Substitutions in a minibinder directed at ZliS

The target is ZliS, a lysozyme family protein.

Target sequence: MNNFDTAFLHLIGVEGEYTSGIDGDSKNDPGGETKYGICKRAYPAEDIPHMTLDRAKMIYKRDYWDLVKGDSLPSPLDSLVFDCAVNQGVDTAIKLLQKTLSVAQDGIVGADTMRKASEAGKEVCALYLADRAMRYTGTRNFDKFGRGWMKRLFVLAMEI

Starting minibinder: MSRREYERQRRLVRLVVDAFRARYGASGRRARDSGESPAAARRRRRRYEAFLGRADEFVERRRQ

Modelled complex:
Amino acid sequence: MNNFDTAFLHLIGVEGEYTSGIDGDSKNDPGGETKYGICKRAYPAEDIPHMTLDRAKMIYKRDYWDLVKGDSLPSPLDSLVFDCAVNQGVDTAIKLLQKTLSVAQDGIVGADTMRKASEAGKEVCALYLADRAMRYTGTRNFDKFGRGWMKRLFVLAMEI
Amino acid sequence: MSRREYERQRRLVRLVVDAFRARYGASGRRARDSGESPAAARRRRRRYEAFLGRADEFVERRRQ
């Protein structure tokens, strides 16, 4: 069992296996058809209704986990940063991590970032979630979607 | 949910809330004070209170 497998299971638990374009009404969803949190708008060449869990897992590893250098981060911080990357973008997730760790916020998971991350415990994980939460409060449509975004953060907090 | 599990979850939410207050509360604002307009200060305070309200909502809903 590797850290990405654990992080992916936590992500899918939060995103859910829910909501394909076939089973739900995706007419008003800005992302279009969605399965395992993979949407047609972001992945127009994917066959969303027939997306397998294994295919979704490959996409999440390639486009999120590897880009935040998840293999170089301690658990559970790796899962929190990976989740942020999926939800708010890779560059944002890295810069928030760097803010939390009090290193230069250059969007590059380099030696300084990895060294500080290696020391991270429960308090750093909590601060990462707090920094994510502050970003959500300043995001457009927070009044409409903020309850869901905050629920996601607090569910992640149950794993720190 | 069992009472033990509820109390565990409540404590973990509090850990995040405490970190948030330490970072964004009055003692954490020194770096921003000199350049912030009154309107920006009001927006920041509203964002701060919105987070605290959501944390309270989350804990309250899980009490059941």

All structures and changes in binding described here are computational predictions, unconfirmed by measurement.

(1) The first variant combines L12→K in the binder's first helix with R54→W in its second, and is predicted to strengthen binding. R54 lies against the target's R147 and M150, bringing two positive charges together. Tryptophan removes that charge, keeps both contacts and reaches the target's F142 and G146. K12 still lies along the target's A157 and M158 and now hydrogen-bonds to the backbone of I160. Relieved repulsion and broader packing plausibly help, although the two substitutions cannot be credited separately. This variant becomes the parent.

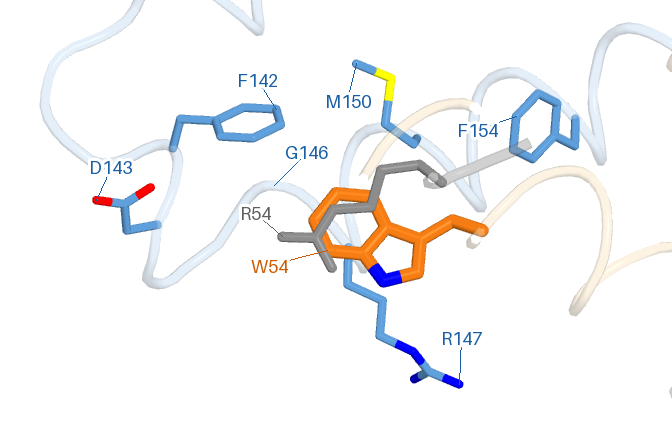
R54→W beside target F142, G146, R147 and M150, with the old side chain in gray, the new one in orange and target residues in blue. In every panel, a dashed line is a polar contact in that particular model; the discussion ignores those that don't recur across predictions.

(2) A50→Q and R61→A, both in the second helix, are also predicted to strengthen binding. Position 50 only grazes the target's F142 as either residue. R61 sits near the target's R147, whereas alanine makes no lasting contact, so removal of another repulsion is a reasonable inference, though it is not tested alone. Both substitutions are carried into the new parent.

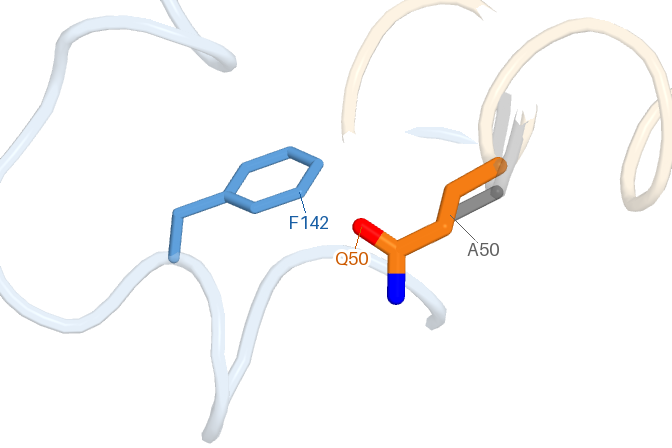
A50→Q beside target F142.

(3) Q9→N with R47→M is predicted to weaken binding greatly. Position 9, in the first helix, keeps its contact with the target's M158. In the second helix, R47 rests against the target's T137 and F142, hydrogen-bonds to the T137 backbone and forms a salt bridge with D143. Methionine preserves only the packing, and the binder's neighbouring R46 also loses its bridge to D143. These polar losses probably contribute, and the parent is retained.

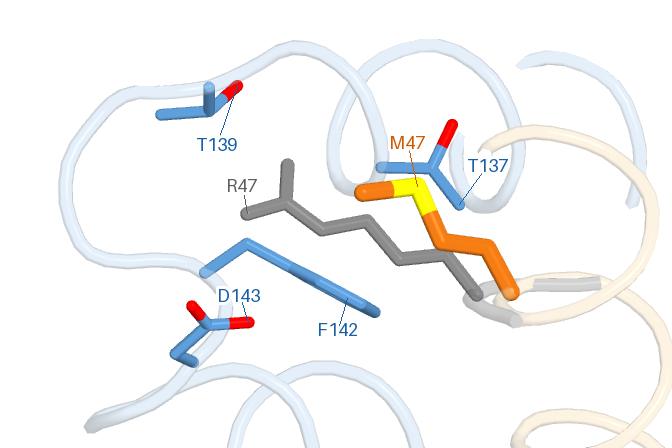
R47→M beside target T137, F142 and D143.

(4) Weaker binding is predicted for Y24→H with R47→L. At the end of the first helix, Y24 hydrogen-bonds to the target's K99 and D131; the shorter histidine keeps D131 and a contact with M134 but loses K99. Leucine, like methionine, touches the target's T137 and F142 without replacing the polar bonds of R47. Packing alone appears insufficient here, although both positions may share the cost. Neither substitution is kept.

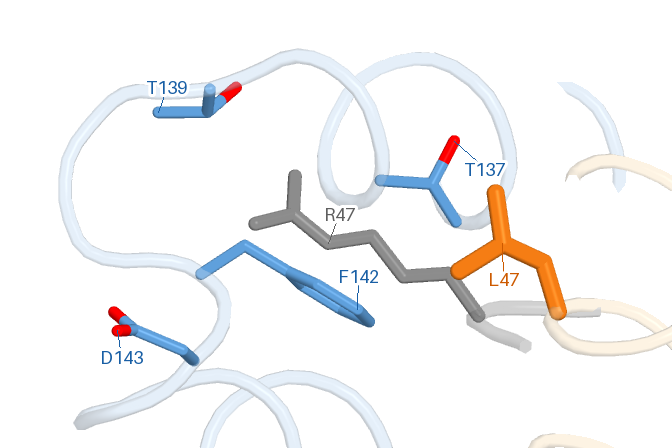
R47→L beside target T137, F142 and D143.

(5) Q50→A and W54→H together are predicted to weaken binding. The restored alanine rests against the target's F142. Histidine still meets the target's F142, R147 and M150 but no longer reaches G146, and the binder's R46 loses its salt bridge to D143. The smaller ring may cover this patch less well than tryptophan, though the reversal at position 50 could also matter. The parent stands.

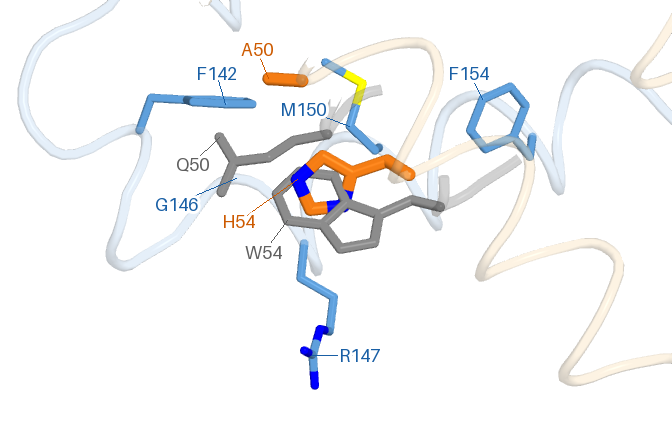
W54→H and Q50→A beside target F142, G146, R147 and M150.

(6) With F51→Q and E57→Q in the second helix, binding is predicted to weaken. F51 sits among the target's nonpolar A133, M150 and F154. Glutamine gains a hydrogen bond to the A133 backbone and a contact with F142, but gives up F154. At position 57, a salt bridge to the target's R147 becomes a neutral hydrogen bond. The new bonds seem not to repay the lost aromatic contact and charge pair, and the variant is set aside.

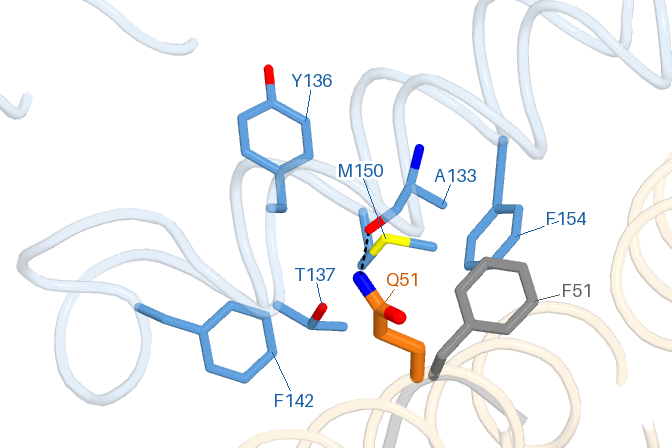
F51→Q among target A133, F142, M150 and F154.

(7) Pairing K12→E with the loop substitution G28→D is predicted to weaken binding. Glutamate turns a like-charge encounter with the target's K122 into a salt bridge, but loses lysine's contacts with A157 and M158 and its hydrogen bond to the I160 backbone. D28 gives up glycine's slight contact with the target's M134 and may constrain the loop. Matching one charge may be worth less than the contacts surrendered, and the parent is unchanged.

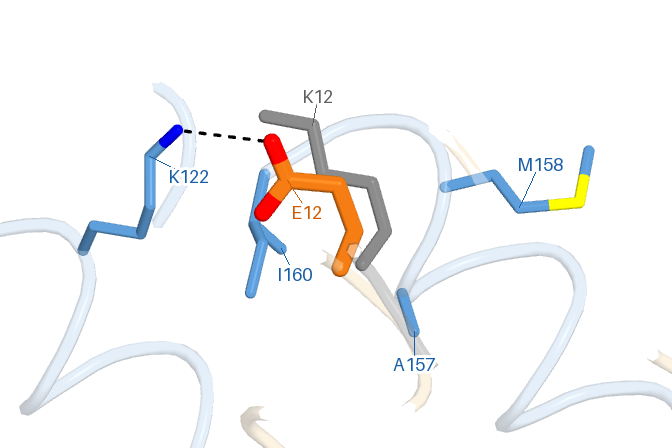
K12→E beside target K122, A157, M158 and I160.

(8) F51→H with F58→K is predicted to weaken binding severely. In the parent, these two rings of the second helix share the target's F154, with F51 also meeting A133 and M150, and F58 meeting K151 and V155. The variant cannot be placed reliably on the target, so its contacts are unknown. Replacing both rings with polar side chains plausibly undermines the hydrophobic centre of the interface. Both phenylalanines stay.

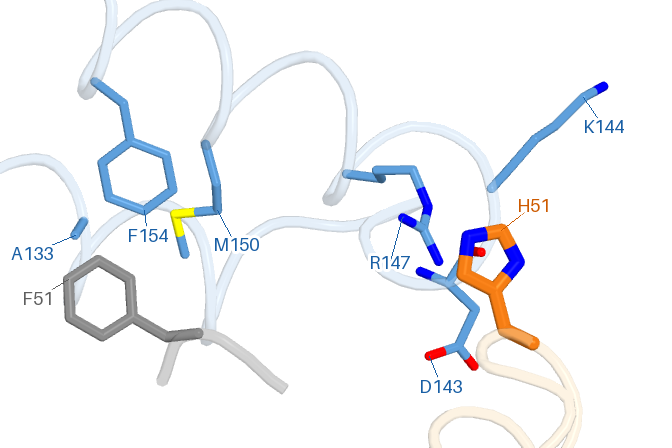
F51→H near target A133, M150 and F154, with the variant laid onto the parent's pose.

(9) The combination of R8→Q and K12→E is predicted to weaken binding. Position 8, in the first helix, makes no persistent contact before or after. E12 touches only the target's M158, forming no bridge to K122 this time and again lacking the bond to the I160 backbone. The recurrence suggests that lysine suits this position better than glutamate, despite the nearby positive charge. The parent is kept.

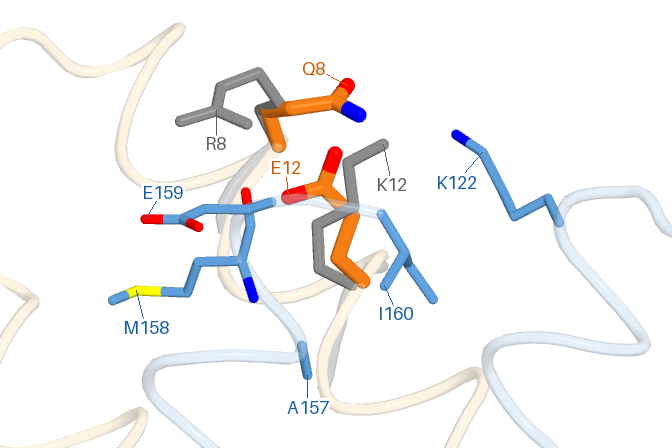
K12→E and R8→Q near target K122, A157, M158 and I160.

(10) Much weaker binding is predicted for R46→M with F51→M, both in the second helix. Position 46 loses its salt bridge to the target's D143 and makes no stable contact in its place. M51 keeps the target's A133 and M150 and adds T137 and F142, but loses F154. A flexible hydrophobic chain may be a poor replacement for the ring, although the lost bridge could be equally responsible. Neither substitution is carried forward.

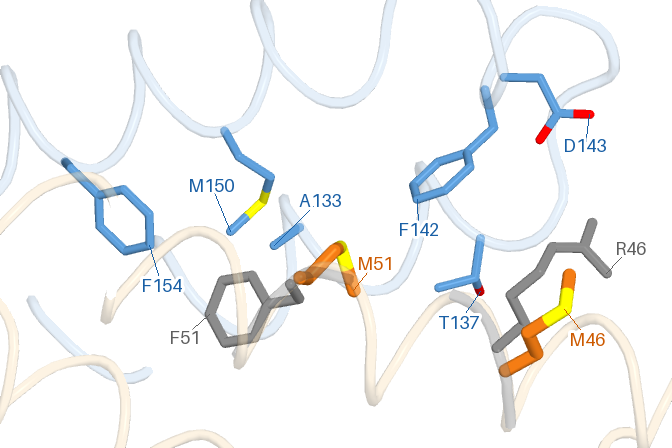
F51→M and R46→M near target A133, D143, M150 and F154.

(11) Q9→L and L15→F, in the first helix, are predicted to leave binding essentially unchanged. Leucine meets the target's M158 as glutamine does. L15 only brushes the target's A126 and I160, while phenylalanine lies against both and reaches K122 and E123. The wider contact brings no evident gain, perhaps because part of it is with charged residues. The parent remains in place.

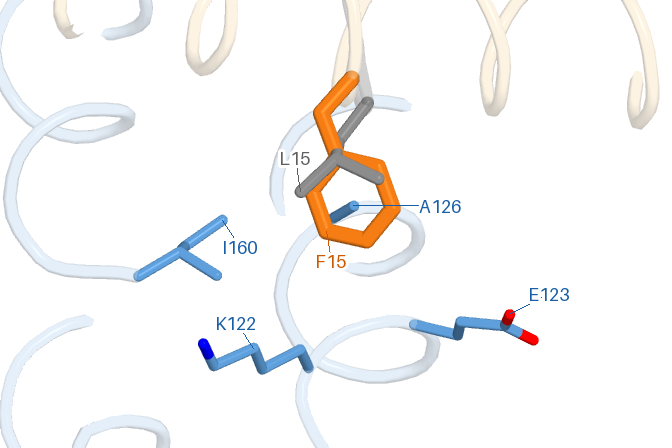
L15→F beside target K122, E123, A126 and I160.

(12) R23→Y with E57→D is predicted to weaken binding. From the first helix, R23 hydrogen-bonds to the backbone of the target's K99, forms a salt bridge with D131 and lies against L127. Tyrosine keeps only L127, and the binder's R30 takes up the polar contacts. Since D57 preserves the bridge to the target's R147, R30 may be an imperfect stand-in for R23, though the shorter acid could also carry a cost. The variant is not adopted.

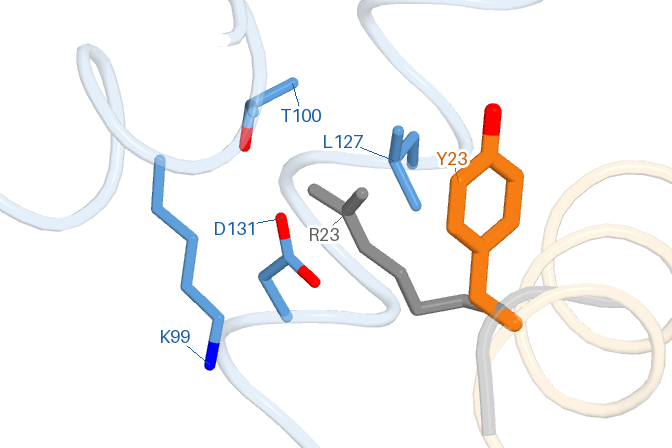
R23→Y beside target K99, L127 and D131.

(13) A large weakening of binding is predicted for A19→D with A55→M. In the first helix, A19 fits against the target's A126 and L127. Aspartate brings a charge to this nonpolar spot and only skims A126, while the binder's F20 loses the target's A130 and R23 loses its bond to K99. In the second helix, M55 touches the target's F154 as alanine does. Either the charge or the added bulk may disturb the fit, so both alanines stay.

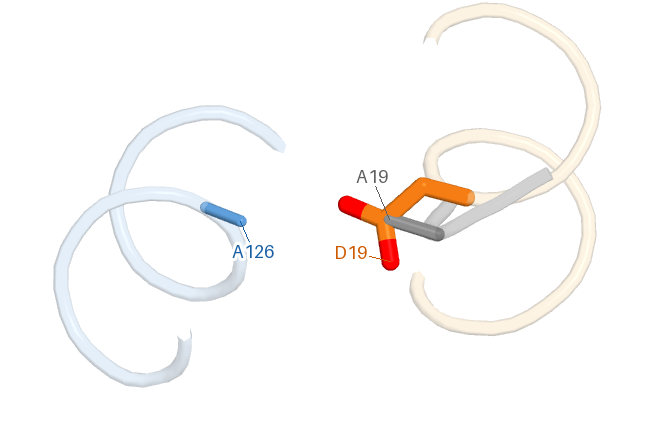
A19→D beside target A126, with the parent laid onto the variant's pose.

(14) L15→G with the loop substitution A31→F is predicted to weaken binding sharply. Position 15 goes from slight contact with the target's A126 and I160 to slight contact with A126 alone, and position 31 touches M134 as either residue. The binder's V16 shifts from the target's A126 to A130. These modest changes do not explain so large an effect; glycine may destabilize the first helix, or phenylalanine may crowd the loop. The parent is retained.

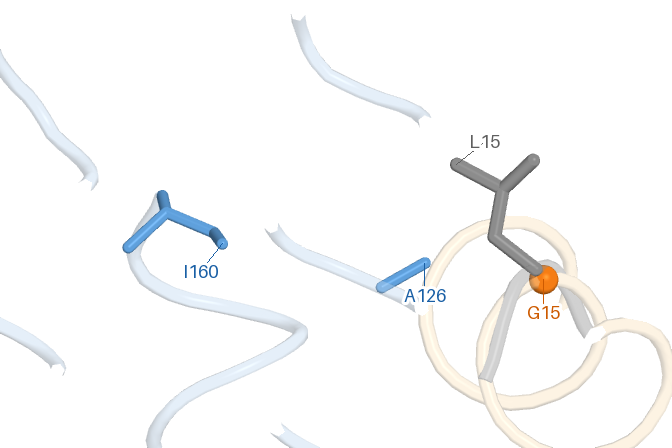
L15→G beside target A126 and I160.

(15) For R47→I with F51→W, the prediction is a marked weakening of binding. Isoleucine keeps the target's T137 and F142 but, like the other nonpolar replacements, loses the backbone hydrogen bond and the salt bridge to D143. Tryptophan meets the same target residues as F51, namely A133, M150 and F154, so its extra bulk finds no new partner and may strain the fit. Both substitutions are discarded.

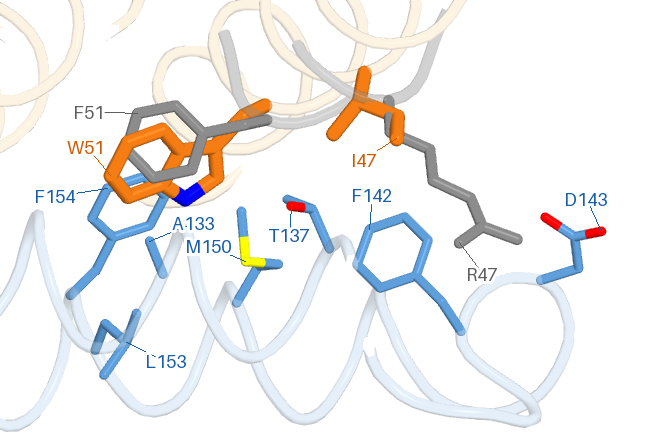
F51→W and R47→I beside target A133, T137, D143, M150 and F154.

(16) F51→Y with A55→M is predicted to weaken binding greatly. Tyrosine adds contacts with the target's Y136, T137, F142 and G146, including a hydrogen bond to the G146 backbone, but leaves F154. M55 touches the target's M150 as well as F154, and the binder's F58 loses V155. Both variants containing M55 fare much worse, so crowding there is as plausible a cause as the repositioned ring. The parent stands.

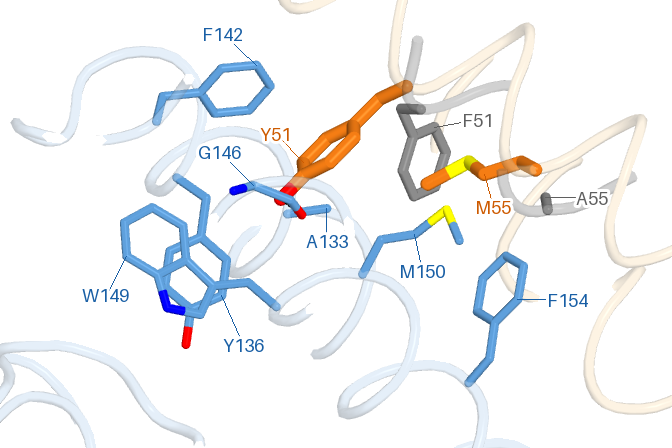
F51→Y and A55→M among target A133, Y136, G146, M150 and F154.

The best design overall is variant 2, which carries L12→K, A50→Q, R54→W and R61→A. It is predicted to bind far more strongly than the starting minibinder, with a confidently modelled interface.

Final sequence: MSRREYERQRRKVRLVVDAFRARYGASGRRARDSGESPAAARRRRRRYEQFLGWADEFVEARRQ

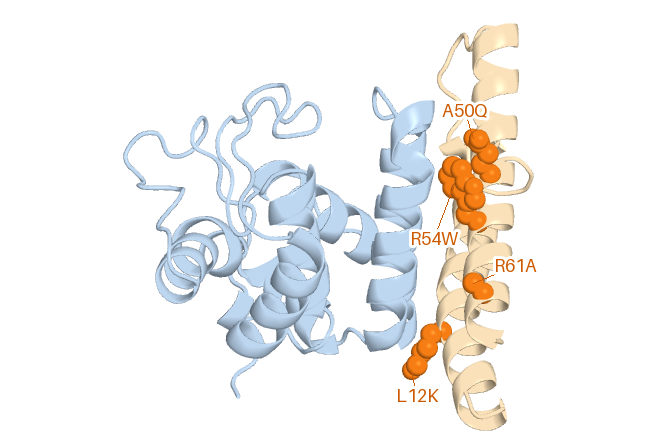
The final complex, with the target in pale blue, the binder in pale orange and the side chains that differ from the start as orange spheres.

Because the substitutions come in pairs, preferences at individual positions remain inferences. The predictions favor a hydrophobic centre in which the binder's F51 and F58 meet the target's F154, with a small residue at 55 and a broad tryptophan at 54 spanning the target's F142, G146, R147 and M150. Every variant that replaces F51, even with another aromatic residue, is predicted to bind more weakly. Along the first helix, the binder's V13, V16, A19 and F20 supply further nonpolar contact, with alanine favored over aspartate at 19.

Around this centre, the predictions favor specific polar partners: binder R23 and Y24 for the target's K99 and D131, R46 and R47 for its D143, E57 for its R147, and K12 for its I160 backbone. They disfavor positive charge at 54 and 61 near the target's R147, nonpolar replacements for R47, glutamate at 12, added bulk at 55, and glycine at 15 combined with a large residue at 31.